Biochemist: The target is a Fur family zinc uptake regulator from Actinomycetes, and the design is a 70-residue minibinder.

Target sequence: MAARMTRQRTAVVEALDELADFRSAQQLHETLRARGESVGLATVYRALQALAEASEVDVLRAEDGESLYRRCARREHHHHLVCRACGRTVEIDGPTVEAWASKVAAAQGFDDIEHTVELWGTCADCRASSAR

Starting binder: SEELEAQIRIFRRLLRRKQRAMQEIDRLIDATDDEEDEEALEREFDEAMEEMEAIRKIRRRLKRRLRRQQ

Backbone model:
């Protein structure tokens, strides 16, 4: 019933709160299992879908179609720089991007806009590994 | 190289097909009231997700090779 999904949802949220980076369902499942949780991958996936539908997690779609999840930031409209090799994520504080988006929307007659900005690159650790 | 780019596109297409199959399994899980049947479907879902991850790893390797050739 709903109580089982609520407990499983809570476990997923707690794991996400402890991880700063965006994670796939597989990565979260591996983390939970390493901590001794006996949760199935389907269960993690379905909990993440429910959390995304409830707007409790941020969702990014990687270029290969994989969905990555993170706990919704309490700060409004922060955006992310993501390593395509390892998933390392850095929060971008971009008031210039916010101002630009608002200006463009106003010029085109749009109101109440939403936007996301994701930058994909390779972090220093991954670049150092490639240079070896 | 055009060969690597073509392979990367083929695997993306395969991932989309697998994603749709996985979503079908997820819908069947939602429709099932029998706990034993639900557990069987959850195992099928887990297997499908593992297959998709294997394909993603191959695709990421191909993309790294393409970048190094450029």
């Amino acid at each position: 019933m709903a109580a089982r999904m609520t407990r499983q949802r809570t476990a997923v949220v707690e794991a996400l709160d402890e991880l700063a980076d965006f994670r796939s369902a597989q990565q979260l499942h591996e983390t939970l299992r390493a901590r001794g949780e006996s949760v199935g991958l389907a269960t993690v996936y379905r909990a993440l879908q429910a959390l995304a539908e409830a707007s409790e997690v941020d969702v990014l779609r990687a270029e290969d179609g994989e969905s990555l999840y993170r706990r919704c930031a309490r700060r409004e409209h922060h955006h992310h720089l993501v390593c395509r090799a390892c998933g390392r994520t850095v929060e971008i504080d971009g008031p210039t991007v916010e101002a630009w988006a608002s200006k463009v929307a106003a010029a085109q007659g749009f109101d109440d806009i939403e936007h996301t900005v994701e930058l994909w690159g390779t972090c220093a650790d991954c670049r150092a590994s490639s240079a070896r | 190289s055009e060969e690597l780019e073509a392979q990367i596109r083929i695997f993306r297409r395969l991932l989309r097909r697998k994603q749709r199959a996985m979503q079908e399994i997820d819908r069947l899980i939602d429709a099932t009231d029998d706990e034993e049947d639900e557990e069987a479907l959850e195992r099928e879902f887990d297997e499908a997700m593992e297959e998709m991850e294997a394909i993603r790893k191959i695709r990421r390797r191909l993309k790294r090779r393409l970048r190094r050739q450029q």

Which site are we discussing?

Structural biologist: A surface that includes the target's helical residues L41, A42, Y45 and R46, and an acidic loop and strand bearing E63, D64 and E66. All structures and binding outcomes here are computed, not measured. The starting binder has no reliable placement on the target. Each candidate is compared with its parent, the best design so far.

Biochemist: Is the E5R candidate a stronger or weaker binder than the parent?

Structural biologist: Neither, it's predicted to be about on par. The substitution reverses a charge in the binder's first helix, and R5 finds no lasting partner on the target.

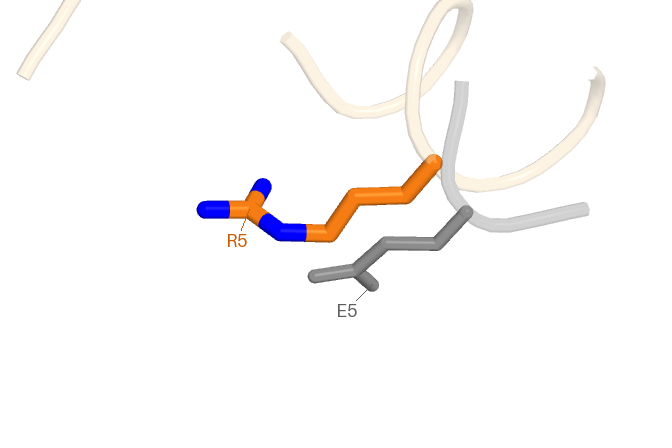
E5R, old side chain gray and new orange, with no target residue (blue in other close-ups) near enough to draw. Only one of the repeated predictions is pictured each time, with dashes for its possible hydrogen bonds; the text counts only contacts that most of the models share.

Biochemist: Is E53K harmful or helpful?

Structural biologist: Harmful, the prediction says. This reverses a charge in the second helix, but neither design docks convincingly, so contacts can't explain it.

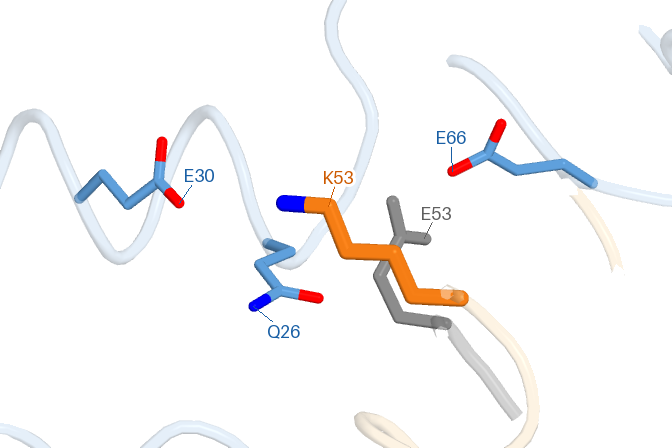
E53K with target Q26, E30 and E66.

Biochemist: Is M22I with E42N better, worse or the same for binding?

Structural biologist: Better, as modelled, and it becomes the parent. The binder now has a defined placement, with N42 in its second helix against target A42, while I22 in the first makes no steady contact. Losing a charge beside alanine may help, but neither substitution is tested alone.

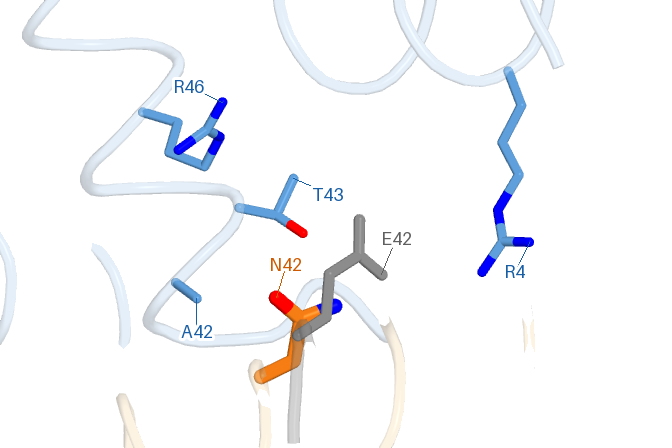
E42N with target R4, A42, T43 and R46.

Biochemist: Is I29L a neutral change?

Structural biologist: Yes, predicted neutral, so the parent stays. Either side chain rests against target R46 from the first helix, as suits two similar hydrophobic residues. Binder N42 loses its contact with target A42 at no evident cost.

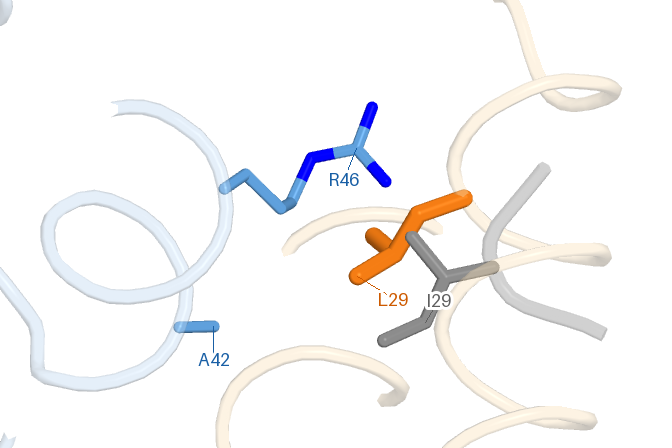
I29L with target A42 and R46.

Biochemist: Does R56D weaken or strengthen binding?

Structural biologist: It greatly weakens predicted binding. R56, in the second helix, lies against target D64 and E66 and forms salt bridges with both. Aspartate would presumably repel them, and the candidate has no dependable placement.

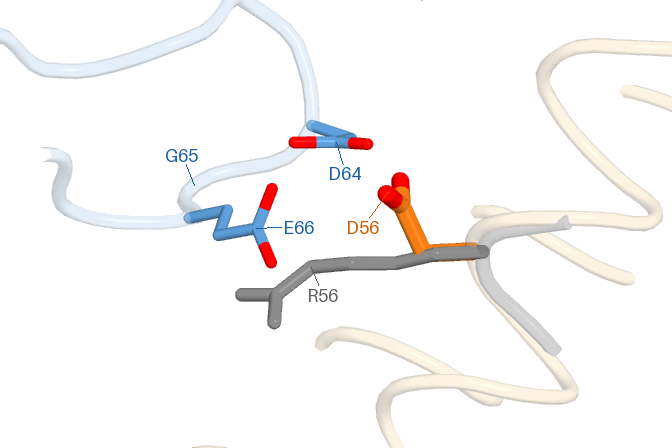
R56D laid onto the parent's pose, with target D64, G65 and E66.

Biochemist: How would you tag F45V with E53K: better, worse or tie?

Structural biologist: Worse by far, in the prediction. The parent's second helix sets F45 against target A42 and Y45, and E53 against target Q26, near the like-charged E66. Lysine looks attractive there, yet the docking becomes uncertain. Valine may be too small to replace the ring, but E53K also hurts the starting design, so either could be responsible.

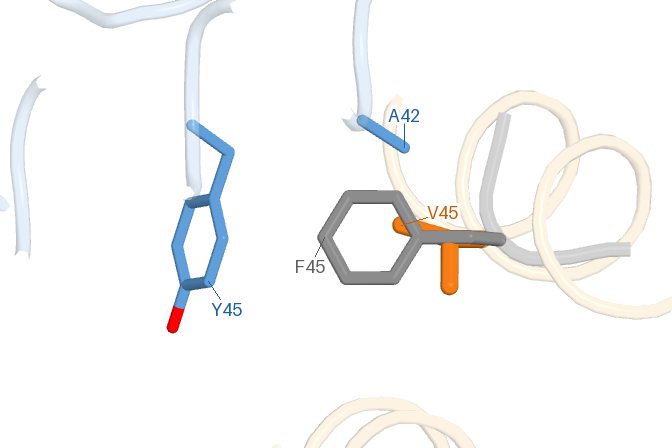
F45V laid onto the parent's pose, with target A42 and Y45.

Biochemist: Is the D46K candidate stronger or weaker than the parent?

Structural biologist: Weaker, as computed. Binder D46, in the second helix, hydrogen-bonds to the backbone of target A42. Lysine can't accept such a bond, which may be why the candidate has no settled position.

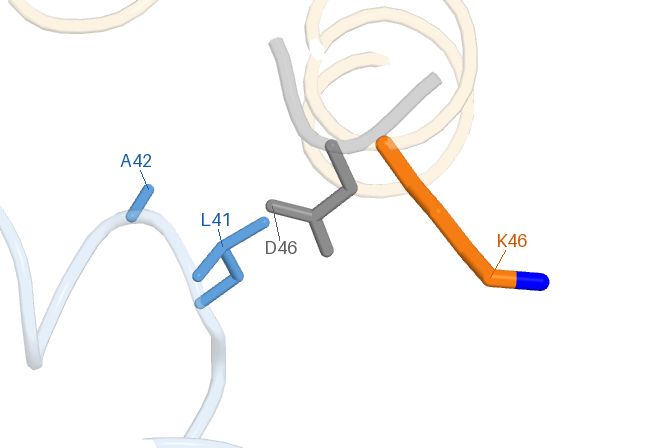
D46K with target L41 and A42.

Biochemist: Is E35Q with R56L harmful or helpful?

Structural biologist: Harmful, going by the model, with no reliable docking. E35, early in the second helix, only grazes target M1, whereas leucine can't keep R56's salt bridges to target D64 and E66. That makes R56L the likelier cause, though it isn't isolated.

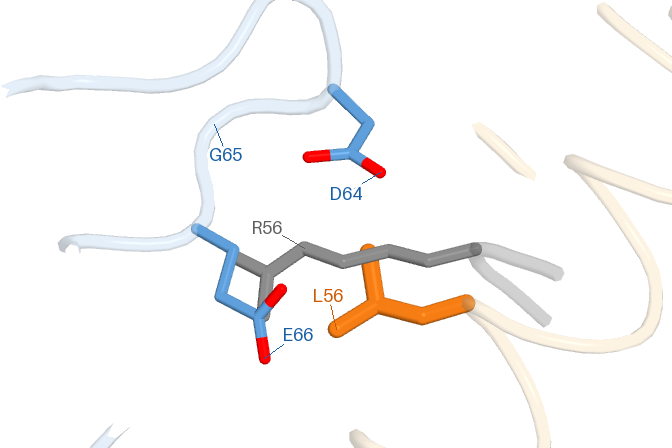
R56L with target D64, G65 and E66.

Biochemist: Is R12M better, worse or the same as the parent?

Structural biologist: Predicted better, and it's carried forward. R12, in the first helix, has no stable target contact, while M12 lies against target D64. The flexible methionine may add some packing at the acidic loop.

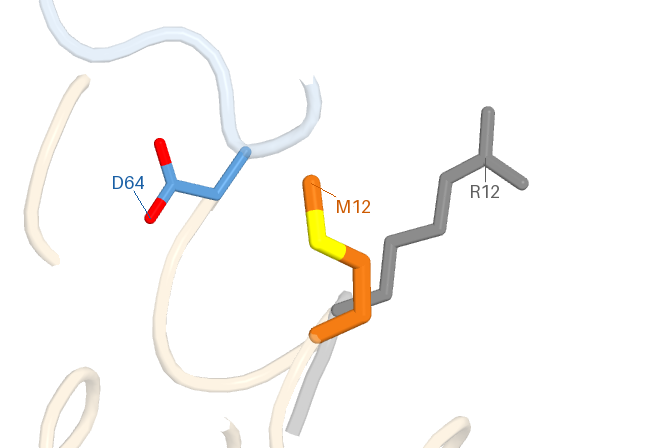
R12M with target D64.

Biochemist: Is D30Q with R56Y neutral for binding?

Structural biologist: No, it's predicted to be very detrimental. Binder D30, in the first helix, pairs with target R46, and binder R56 with target D64 and E66. Uncharged replacements give up salt bridges on both helices, which plausibly explains why no clear pose remains.

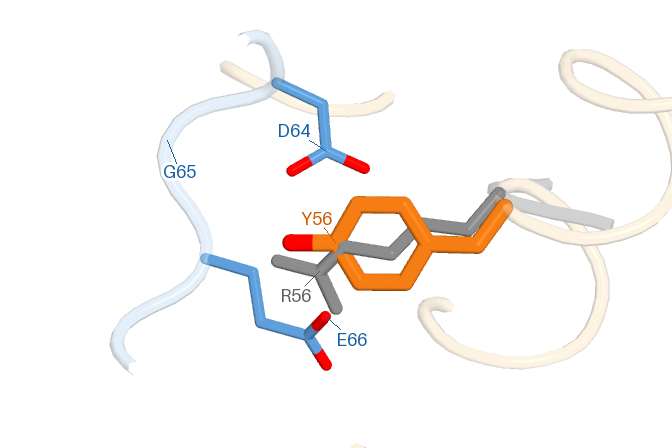
R56Y laid onto the parent's pose, with target D64, G65 and E66.

Biochemist: Does R43E weaken or strengthen binding?

Structural biologist: Neither, predicted binding is steady, and the parent keeps R43. This second-helix position has no persistent target contact with either charge, probably explaining its tolerance.

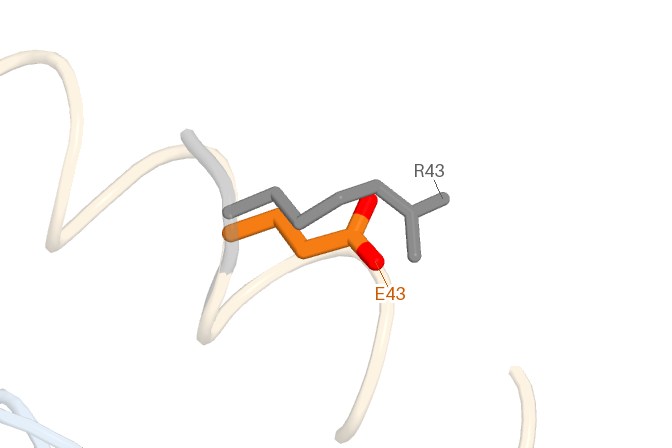
R43E, with no target residue near enough to draw.

Biochemist: Tag D46E with R60F: better, worse or tie?

Structural biologist: Worse, as modelled, and its placement is uncertain. In this parent, D46 only brushes target L41 and A42, while R60, further along the second helix, forms salt bridges with target D64 and E66. Phenylalanine can't make those, though the longer glutamate might also contribute.

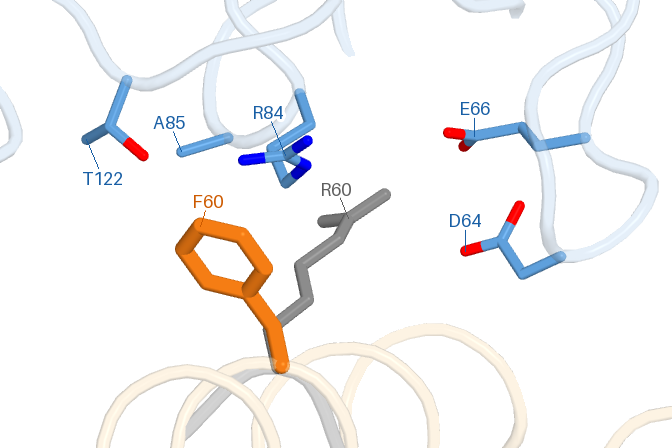
R60F laid onto the parent's pose, with target D64, E66, R84, A85 and T122.

Biochemist: Does F45Y with K63R make a stronger or weaker binder?

Structural biologist: Much weaker, the model predicts, with no trustworthy docking. Binder F45 nestles against target L41, A42 and Y45, and binder K63, late in the second helix, pairs with target E63. Arginine keeps the charge, so I suspect tyrosine's hydroxyl suits that largely nonpolar patch poorly, but the effects aren't separated.

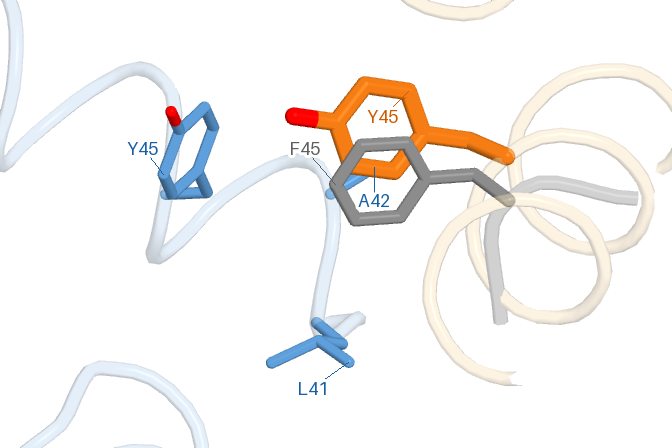
F45Y with target L41, A42 and Y45.

Biochemist: Is D30I with R64Y harmful or helpful?

Structural biologist: Neither, by the prediction, so the parent stands. Binder I30 replaces the salt bridge to target R46 with packing, while binder D26 loses its backbone hydrogen bond to that arginine and I29 loses its packing there. Gains and losses may cancel. Near the binder's end, position 64 merely trades a glancing contact with target S130 for one with R127.

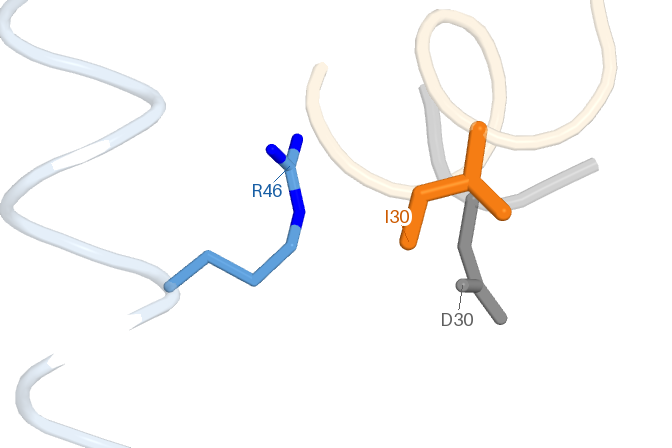
D30I with target R46.

Biochemist: Is M12F with F45Y better, worse or the same?

Structural biologist: Far worse, as computed. The parent has M12 against target D64 and F45 on target L41, A42 and Y45, but the candidate can't be placed reliably. Both candidates carrying F45Y fall sharply, which adds to my suspicion of the hydroxyl, although the bulkier F12 could matter too.

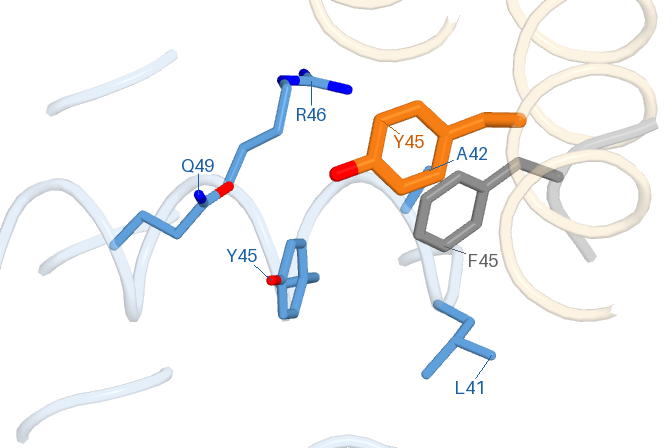
F45Y with target L41, A42, Y45, R46 and Q49.

Biochemist: Is D26V with I29L a neutral change?

Structural biologist: No, it's predicted to be beneficial, and both enter the parent. Binder D26, in the first helix, touches target Y45 and has a salt bridge and a backbone hydrogen bond with target R46. V26 simply packs against both, and L29 maintains its position's contact with the arginine. Binder Q23 also gains hydrogen bonds to target Y45 and Q49. Valine may suit the tyrosine ring and the arginine's hydrocarbon stem. I29L alone is neutral in an earlier parent, which points to D26V without excluding a joint effect.

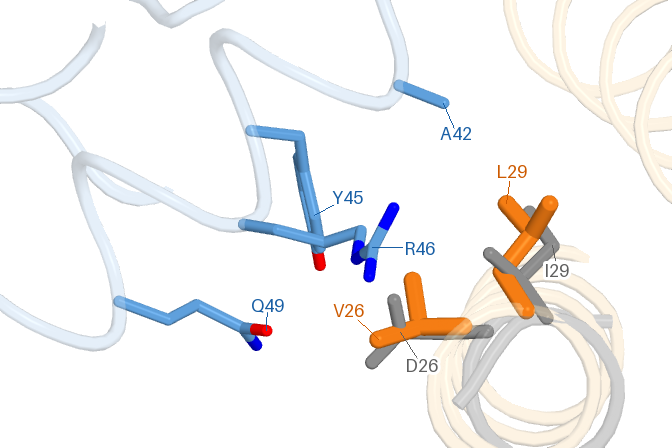
D26V and I29L with target A42, Y45, R46 and Q49.

Biochemist: Does R59F weaken or strengthen binding?

Structural biologist: It strengthens predicted binding and is kept. R59, in the second helix, forms a salt bridge with target E63, whereas F59 lies across E63 and D64. Binder L15 now meets target D64, binder K63 packs against target E63, and binder Q19 hydrogen-bonds to target Y45. Meanwhile target D64 loses its contact with binder M12 and its salt bridge with binder R56. The broader packing and new hydrogen bond seem to outweigh those losses.

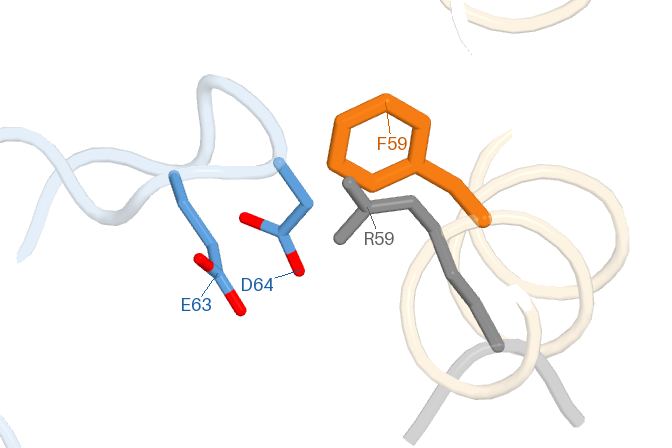
R59F with target E63 and D64.

Biochemist: Which design is best overall?

Structural biologist: That last candidate, carrying R12M, M22I, D26V, I29L, E42N and R59F. It's predicted to bind far better than the start, with a confidently modelled interface.

Final binder: SEELEAQIRIFMRLLRRKQRAIQEIVRLLDATDDEEDEEALNREFDEAMEEMEAIRKIFRRLKRRLRRQQ

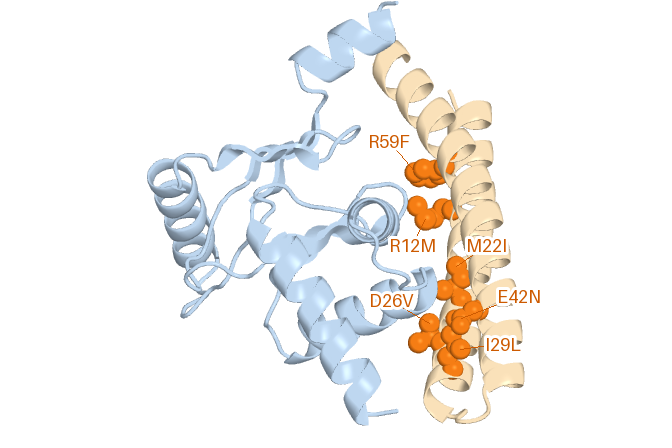
The final complex, target pale blue and binder pale orange, with side chains that differ from the start as orange spheres.

Biochemist: So what does this target want from a binder?

Structural biologist: At the target's L41, A42, Y45 and R46, the predictions favor nonpolar packing from binder F45 and V26, joined by I22, L29 and M49. Polar contacts accompany it: binder Q19 and Q23 hydrogen-bond to target Y45, and binder D30 and E38 pair with target R46 and R4, respectively. Several of these positions are never varied, and D30 appears replaceable.

At the target's acidic E63, D64 and E66, they favor positive side chains, most clearly binder R56, supported by R60 and R67. Packing counts there too, with phenylalanine preferred to arginine at binder position 59.

They argue against an acid at binder position 56 and lysine at 46 or 53. On the less certain evidence of paired substitutions, they also disfavor removing the charge at 56 or 60, and replacing F45 with either valine or tyrosine.